Mutating a minibinder against a HEAT-repeat protein

The target is a HEAT-repeat protein, or one domain of it, from unclassified Candidatus Methanoperedenaceae.

Target sequence: MRNYAALKLGQSRSERASDTLLRQLEVEEDPEVKSHIAFALGALHEVRAVKKLLLLLSDEDPLVRKYAAIALGNIGERGVAERLIRTLETDPNTSVRVYAAIALGKLGGSRAFKALICAMQEDCEEEVRNIAKKAAGLKKEGLPW

Starting binder: DPRLSRIFREILRRLPGIPLTRPDAIVFAYAFADILERGSSLSPEELEELAEEIVEELEERRRRRRRRERRRRRRR

Computed backbone of the complex, before any changes:
């Protein structure tokens, strides 16, 4: 019981942080603050954030879309791959496509790999082609976080 | 709240390297949640002091990590 009490106290702080971040994400309108909340939820691997983060992939601000992609890659739920693939293929912002590719590399799987190979060959920006190659390649040492 | 945006911009500006390692990102997440929960009850000076403490803690953690990595490379 003493070991369980210590674990519950540690879990309580982590759960409180996630709860605070989730509540604020629901009402936050400042794109920079939204982006940092998304990043924090990704760092905590908060699965409850996934539905909202998927909505943020369509936010009007590219900073928000970028950090939503980062967070989804960190959380690691395989069910998000199709939305990240669409982001990689269609987002007008080069940086967002870069981070969608990184997120797909972290998720793995055959659908993500096929999309990365396609982007490596066909994206109009060299930066995206290079990162898609790294993300599809076999060495994770070169991927940012 | 424009104060929150400014504080987080200041924290990120002081942290070298993007993206953060996962251990540092977790510290950032807890710090950010703490500011969100308590920030409205803190004076502007208290909020700045809290932000400075968080930045100093994160910078110290990164400096210690870099020193360990350099020592490992020299011992190859």

All structures and binding outcomes here are computed predictions, and none comes from an assay.

Is the L20F/A29V/F32Y variant predicted to gain or lose affinity relative to the starting binder? It loses a great deal. Originally, binder loop residue L20 touches target F39, while on helix 2, A29 lies against target A40 and L44, and F32 against target H36 and I37. The variant has no reliable placement. All three side chains grow, so crowding is a plausible cause.

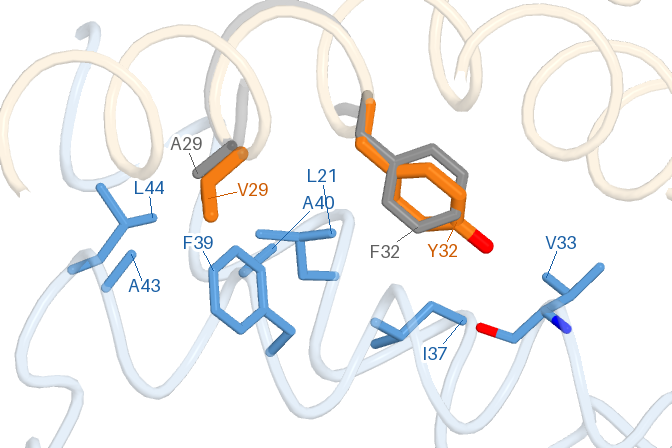
F32Y and A29V, overlaid on the earlier design's position near target I37, A40 and L44, with old side chains gray, new ones orange and target residues blue. In every panel, a dashed line is a polar contact in that particular model; the text goes by what most predictions agree on, which may be fewer bonds.

Which better describes R9H/I26Y/A29F in the prediction: a stronger binder than the running best, or a weaker one? A much weaker one, again without a dependable bound structure. R9, on binder helix 1, had a salt bridge to target E32, and I26 only grazed target A43 and L44. Both variants that enlarge binder A29 fare poorly, hinting at a tight space, though neither tests it alone.

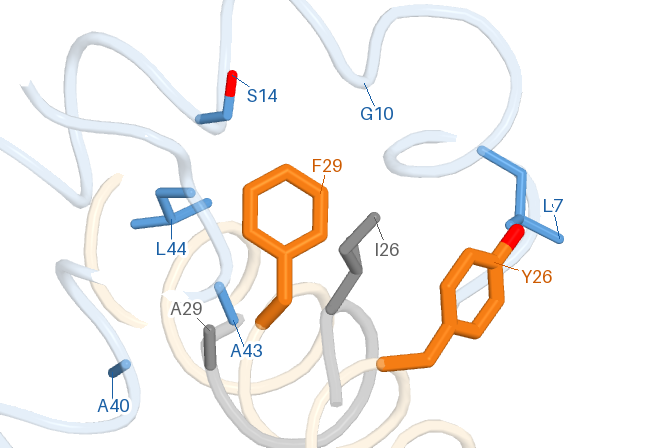
A29F and I26Y near target S14, A40, A43 and L44.

Is L36I a predicted improvement over the running best? Yes, and it is carried forward. On binder helix 2, leucine touched target Q24 and I37, whereas isoleucine meets T20 and Q24. The binder shifts: its F8 moves from target H36 to V33, and its S5 and R9 reach target D30. Branching closer to the backbone may favor this new seating.

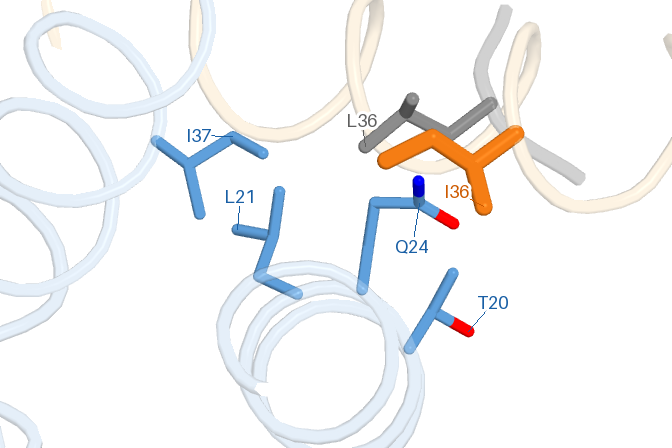
L36I beside target T20, L21, Q24 and I37.

Claim: A25Q/F28L/Y30Q is a better binder than the running best in the model. Agree or disagree? Agree, and all three helix 2 mutations stay. Binder Q25 keeps alanine's contact with target F39, while L28 gives up most of phenylalanine's contact with target H36 and F39. Binder Q30 covers less than tyrosine did but hydrogen-bonds to target S14, which may suit this polar patch. On helix 1, L4, S5 and F8 gain contacts with target V33, E32 and H36, respectively.

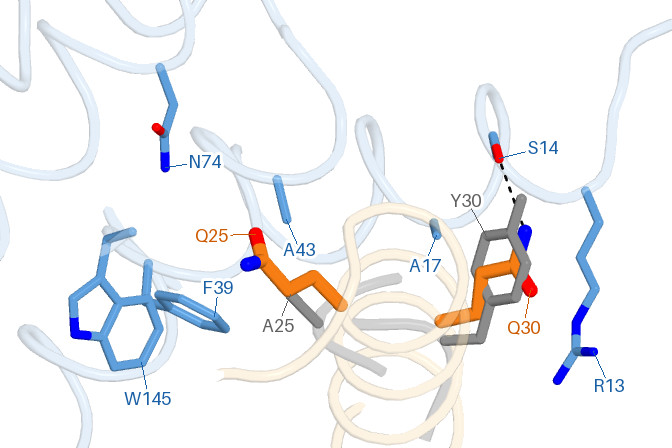
Y30Q and A25Q with target R13, S14, A17 and F39.

Is L12F expected to bind less well than the running best? No, about as well, and it is not adopted. Either side chain at this helix 1 position rests against target H36, so the ring finds no new partner.

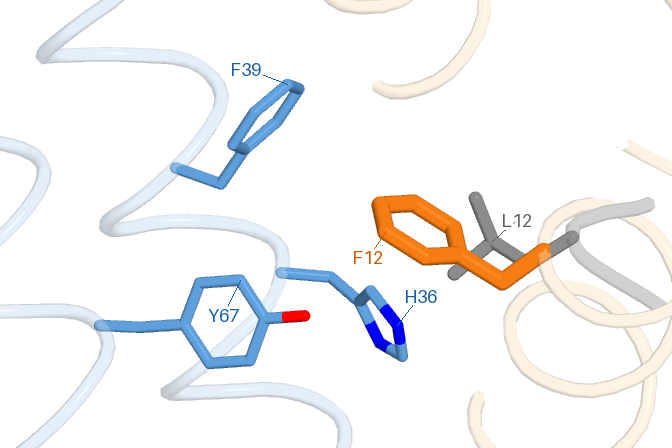
L12F near target H36, F39 and Y67.

Does S5R/R9M/Q30K bind more tightly than the running best in the prediction? No, binding is weaker. Binder R5 makes a salt bridge to target E32, but M9 gives one up. Binder K30 loses the hydrogen bond to target S14, and binder D34 loses its salt bridge to target R13. Placing lysine near that arginine may be electrostatically unfavorable.

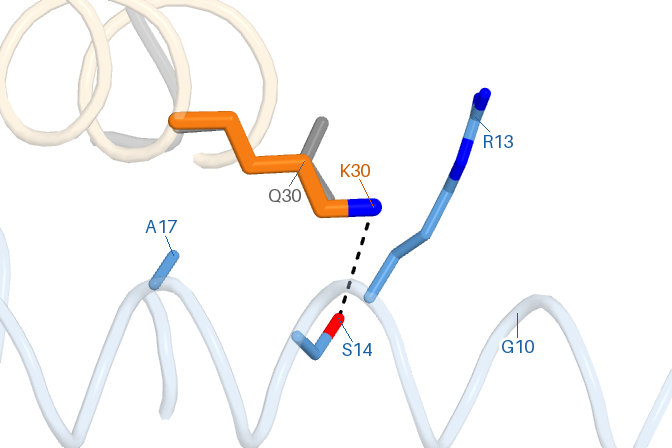
Q30K near target G10, R13, S14 and A17.

Does D1W/L4I/R22L gain or lose predicted affinity relative to the running best? It loses heavily. Binder position 1 has no lasting contact either way, and I4 lacks leucine's contact with target V33. On helix 2, R22 touched target H45 and hydrogen-bonded to the backbone of A43. Leucine's side chain cannot make that bond, and it keeps no stable contact.

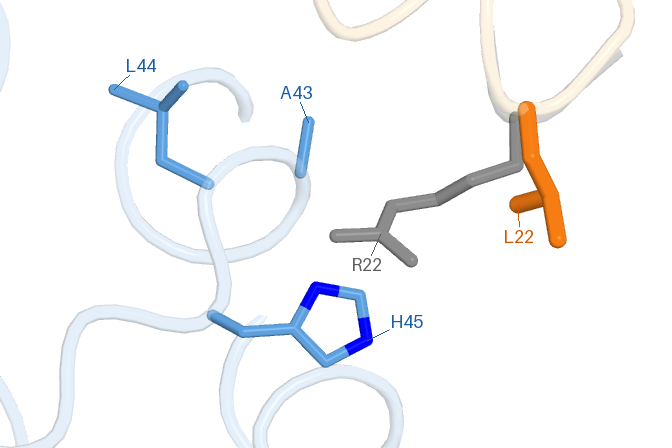
R22L beside target A43, L44 and H45.

Is L12F/Q30E/F32M modelled as a stronger binder than the running best, or a weaker one? A stronger one, and it becomes the running best. Binder E30 forms a salt bridge with target R13, hydrogen-bonds to both the side chain and backbone of S14, and touches A17. Flexible M32 reaches target A40 as well as H36, and F12 now spans target H36 and F39. Since L12F alone was neutral, the gain probably needs at least one of the other mutations.

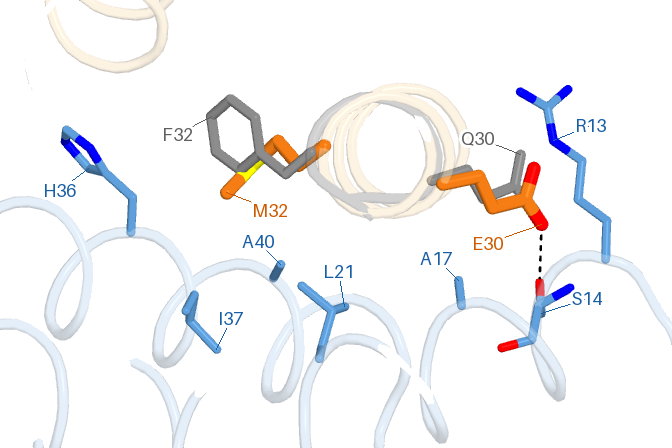
Q30E and F32M among target R13, S14, A17, H36 and A40.

Is F12Y/I36H/E37Y a predicted improvement over the running best? No, it is a large step backward, with no trustworthy binding position. Binder E37, on helix 2, had a hydrogen bond to target T20 and a salt bridge to R23, which uncharged tyrosine cannot reproduce. The other mutations add polar groups where binder F12 met target H36 and F39, and I36 met target T20, Q24 and I37. Any of the three could be responsible.

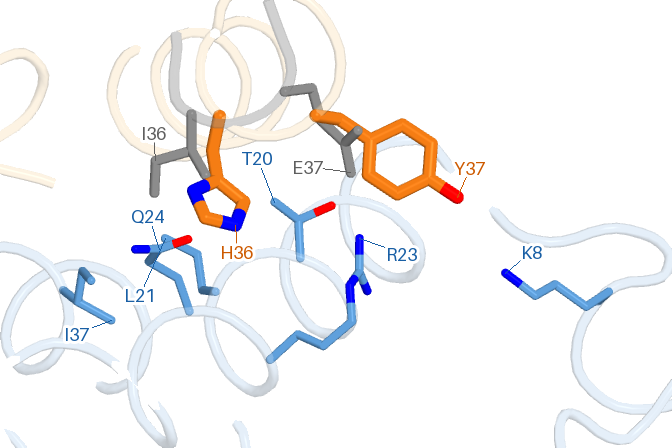
I36H and E37Y, overlaid on the earlier design's position near target T20, R23, Q24 and I37.

Claim: S5R/P16E/E49A is predicted to bind better than the running best. Agree or disagree? Agree, and all three are retained. Binder S5 hydrogen-bonded to target E32, whereas R5 lies along D30 and E32 and forms a salt bridge with D30. Binder positions 16, in a loop, and 49, on helix 3, have no lasting target contact before or after. Arginine's match to the acidic patch is the likeliest explanation, but it is not isolated, and S5R also appeared in a weaker variant that lacked R9.

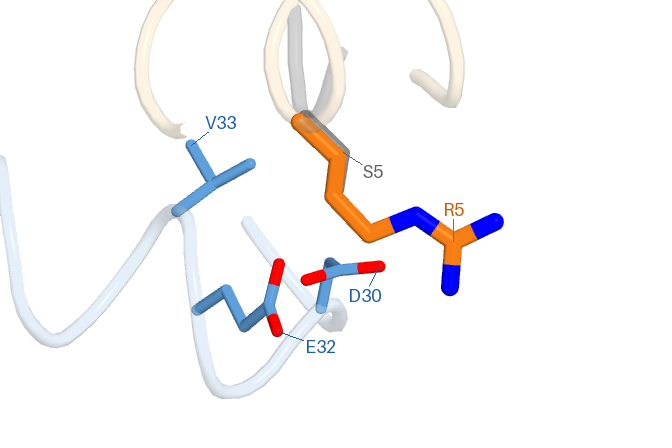
S5R beside target D30, E32 and V33.

Is R9F/F12I/L28H expected to bind less well than the running best? Yes, far less well. Binder F9 still touches target E32 but cannot form a salt bridge. I12 keeps target H36 and loses F39, while H28 loses leucine's faint contact with that same ring. Both charge pairing and nonpolar coverage appear to suffer.

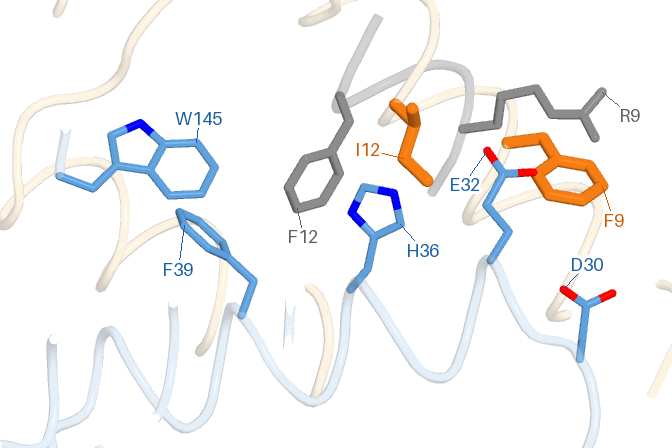
F12I and R9F near target E32, H36 and F39.

Does L4E/A31R/M32F bind more tightly than the running best in the model? No, it binds much more weakly. Binder E4 loses target V33 and brings a negative charge toward an acidic region. On helix 2, A31 only brushed target R13, and R31 finds no stable partner. Binder F32 retains target H36 but not A40, perhaps because a rigid ring adapts less readily than methionine.

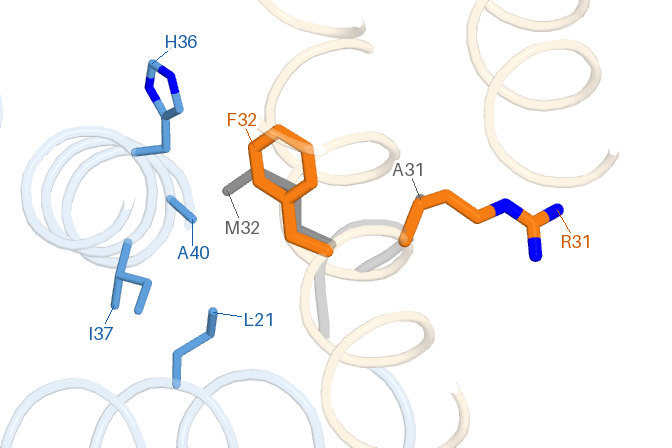
M32F and A31R with target L21, H36, I37 and A40.

Is R5P/F8W/F12Y predicted to gain or lose affinity against the running best? It loses affinity. Binder P5 touches target D30 and V33 but has no salt bridge, and proline may distort helix 1. F8 lay against target V33 and H36, yet the larger W8 only skims H36. Binder Y12 loses target F39, so bigger aromatics bring less contact here.

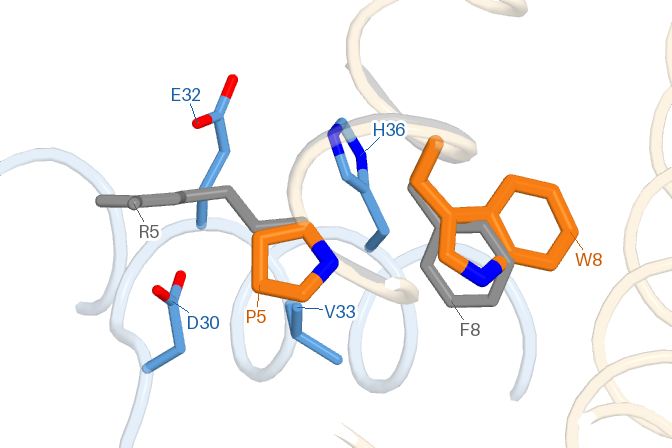
R5P and F8W near target D30, E32, V33 and H36.

Which describes the prediction for F8H/Q25L/A31L: stronger than the running best, or weaker? Much weaker. Binder L25 keeps the contact with target F39, and L31, like alanine, hardly reaches target R13. The clearest change is that H8 only grazes target V33 and H36, while binder L4 also loses V33. This suggests that the patch prefers phenylalanine to a smaller, more polar ring.

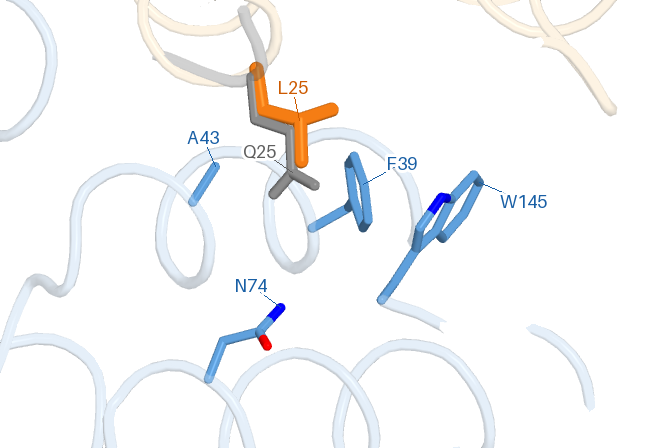
Q25L near target F39, A43, N74 and W145.

Is F12L/A33E/D34S a computed improvement over the running best? No, it is a major setback, and no convincing complex emerges. On helix 2, binder A33 sat against target A17 and T20, where glutamate may not fit, and serine cannot replace the salt bridge from D34 to target R13. Leucine served at binder position 12 in earlier designs, making it the least likely culprit.

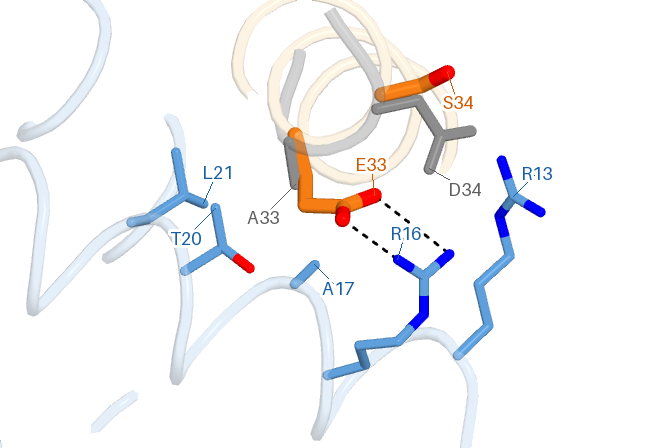
A33E and D34S near target R13, A17, T20 and L21.

Claim: R5H/R22K/E30V is a better predicted binder than the running best. Agree or disagree? Disagree; it binds worse, and the binder shifts. Its H5 trades the salt bridge with target D30 for a hydrogen bond to E28. K22 keeps none of arginine's bonds to target A43 and H45, suggesting that positive charge alone is insufficient. Nonpolar V30 touches only target A17, leaving R13 and S14.

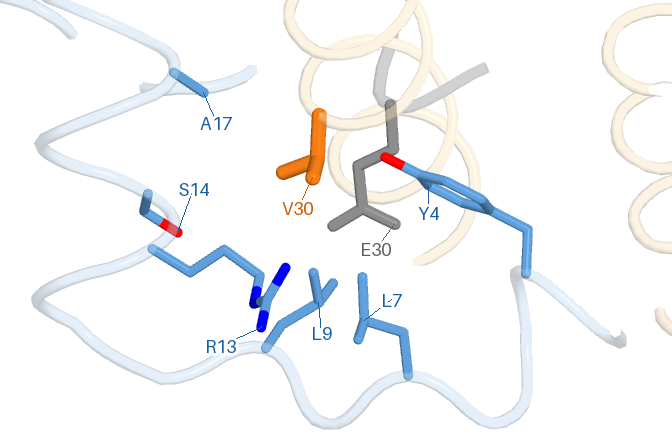
E30V near target R13, S14 and A17.

Is F8K/F12H/E30Y expected to bind less well than the running best? Yes, by a wide margin. Binder K8 keeps target H36 but loses V33, and H12 has no stable contact. Binder Y30 spreads across target R13, S14, A17 and L44 without glutamate's salt bridge or hydrogen bonds. Its broader coverage apparently cannot offset the combined losses.

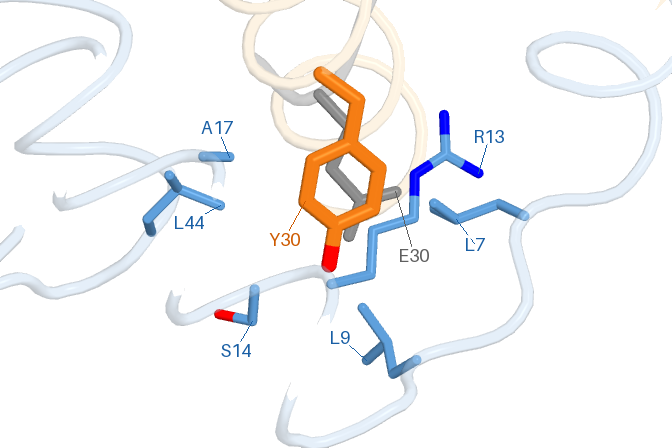
E30Y with target R13, S14, A17 and L44.

Does L4R/L20F/E30D bind more tightly than the running best in the prediction? No, binding is far weaker. Binder R4 exchanges contact with target V33 for a salt bridge to E28, and F20 loses leucine's contact with target W145. Binder D30 touches target R13 but bonds to neither it nor S14. Aspartate has the same charge as glutamate but may be one carbon too short.

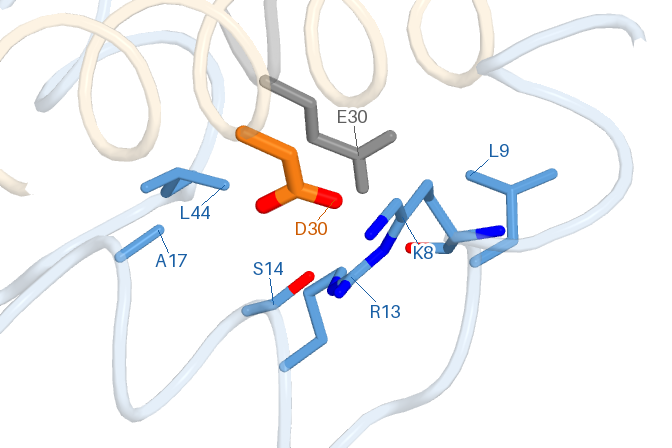
E30D near target R13, S14 and A17.

The best design overall comes from the S5R/P16E/E49A step and also carries L12F, A25Q, F28L, Y30E, F32M and L36I. It is predicted to bind far better than the starting binder, with a confidently modelled interface.

Final binder: DPRLRRIFREIFRRLEGIPLTRPDQIVLAEAMADIIERGSSLSPEELEALAEEIVEELEERRRRRRRRERRRRRRR

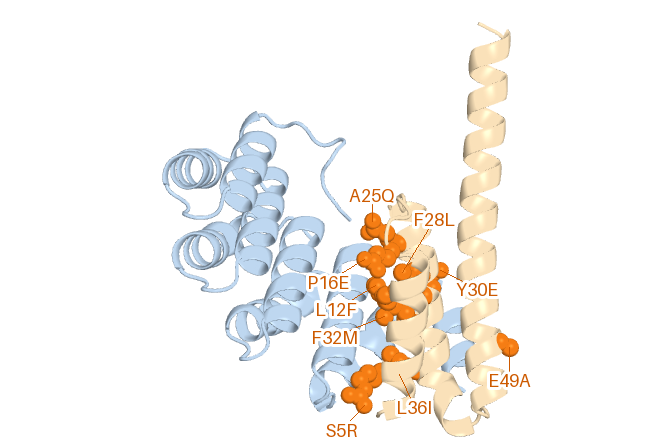
The whole final complex, with the target pale blue, the binder pale orange and side chains that differ from the start as orange spheres.

The predictions favor a nonpolar center bordered by matched charges, though most of the evidence comes from combined mutations. In the center, they favor binder L4, F8 and F12 over target V33, H36 and F39, flexible M32 against target H36 and A40, I36 by target T20, Q24 and I37, and L20 against target W145. Small alanines suit binder position 29, facing target A40 and L44, and position 33, facing target A17 and T20.

At the edges, the predictions favor binder R5 and R9 opposite target D30 and E32, and R22 bonding to target A43 and H45. Acidic side chains suit the basic side: binder E30 for target R13 and S14, D34 for target R13, and E37 for target T20 and R23. They argue against enlarging the two alanines, putting polar or charged residues at binder positions 4, 8 and 12, removing salt bridges, and assuming that a side chain of the same charge will make the same bonds.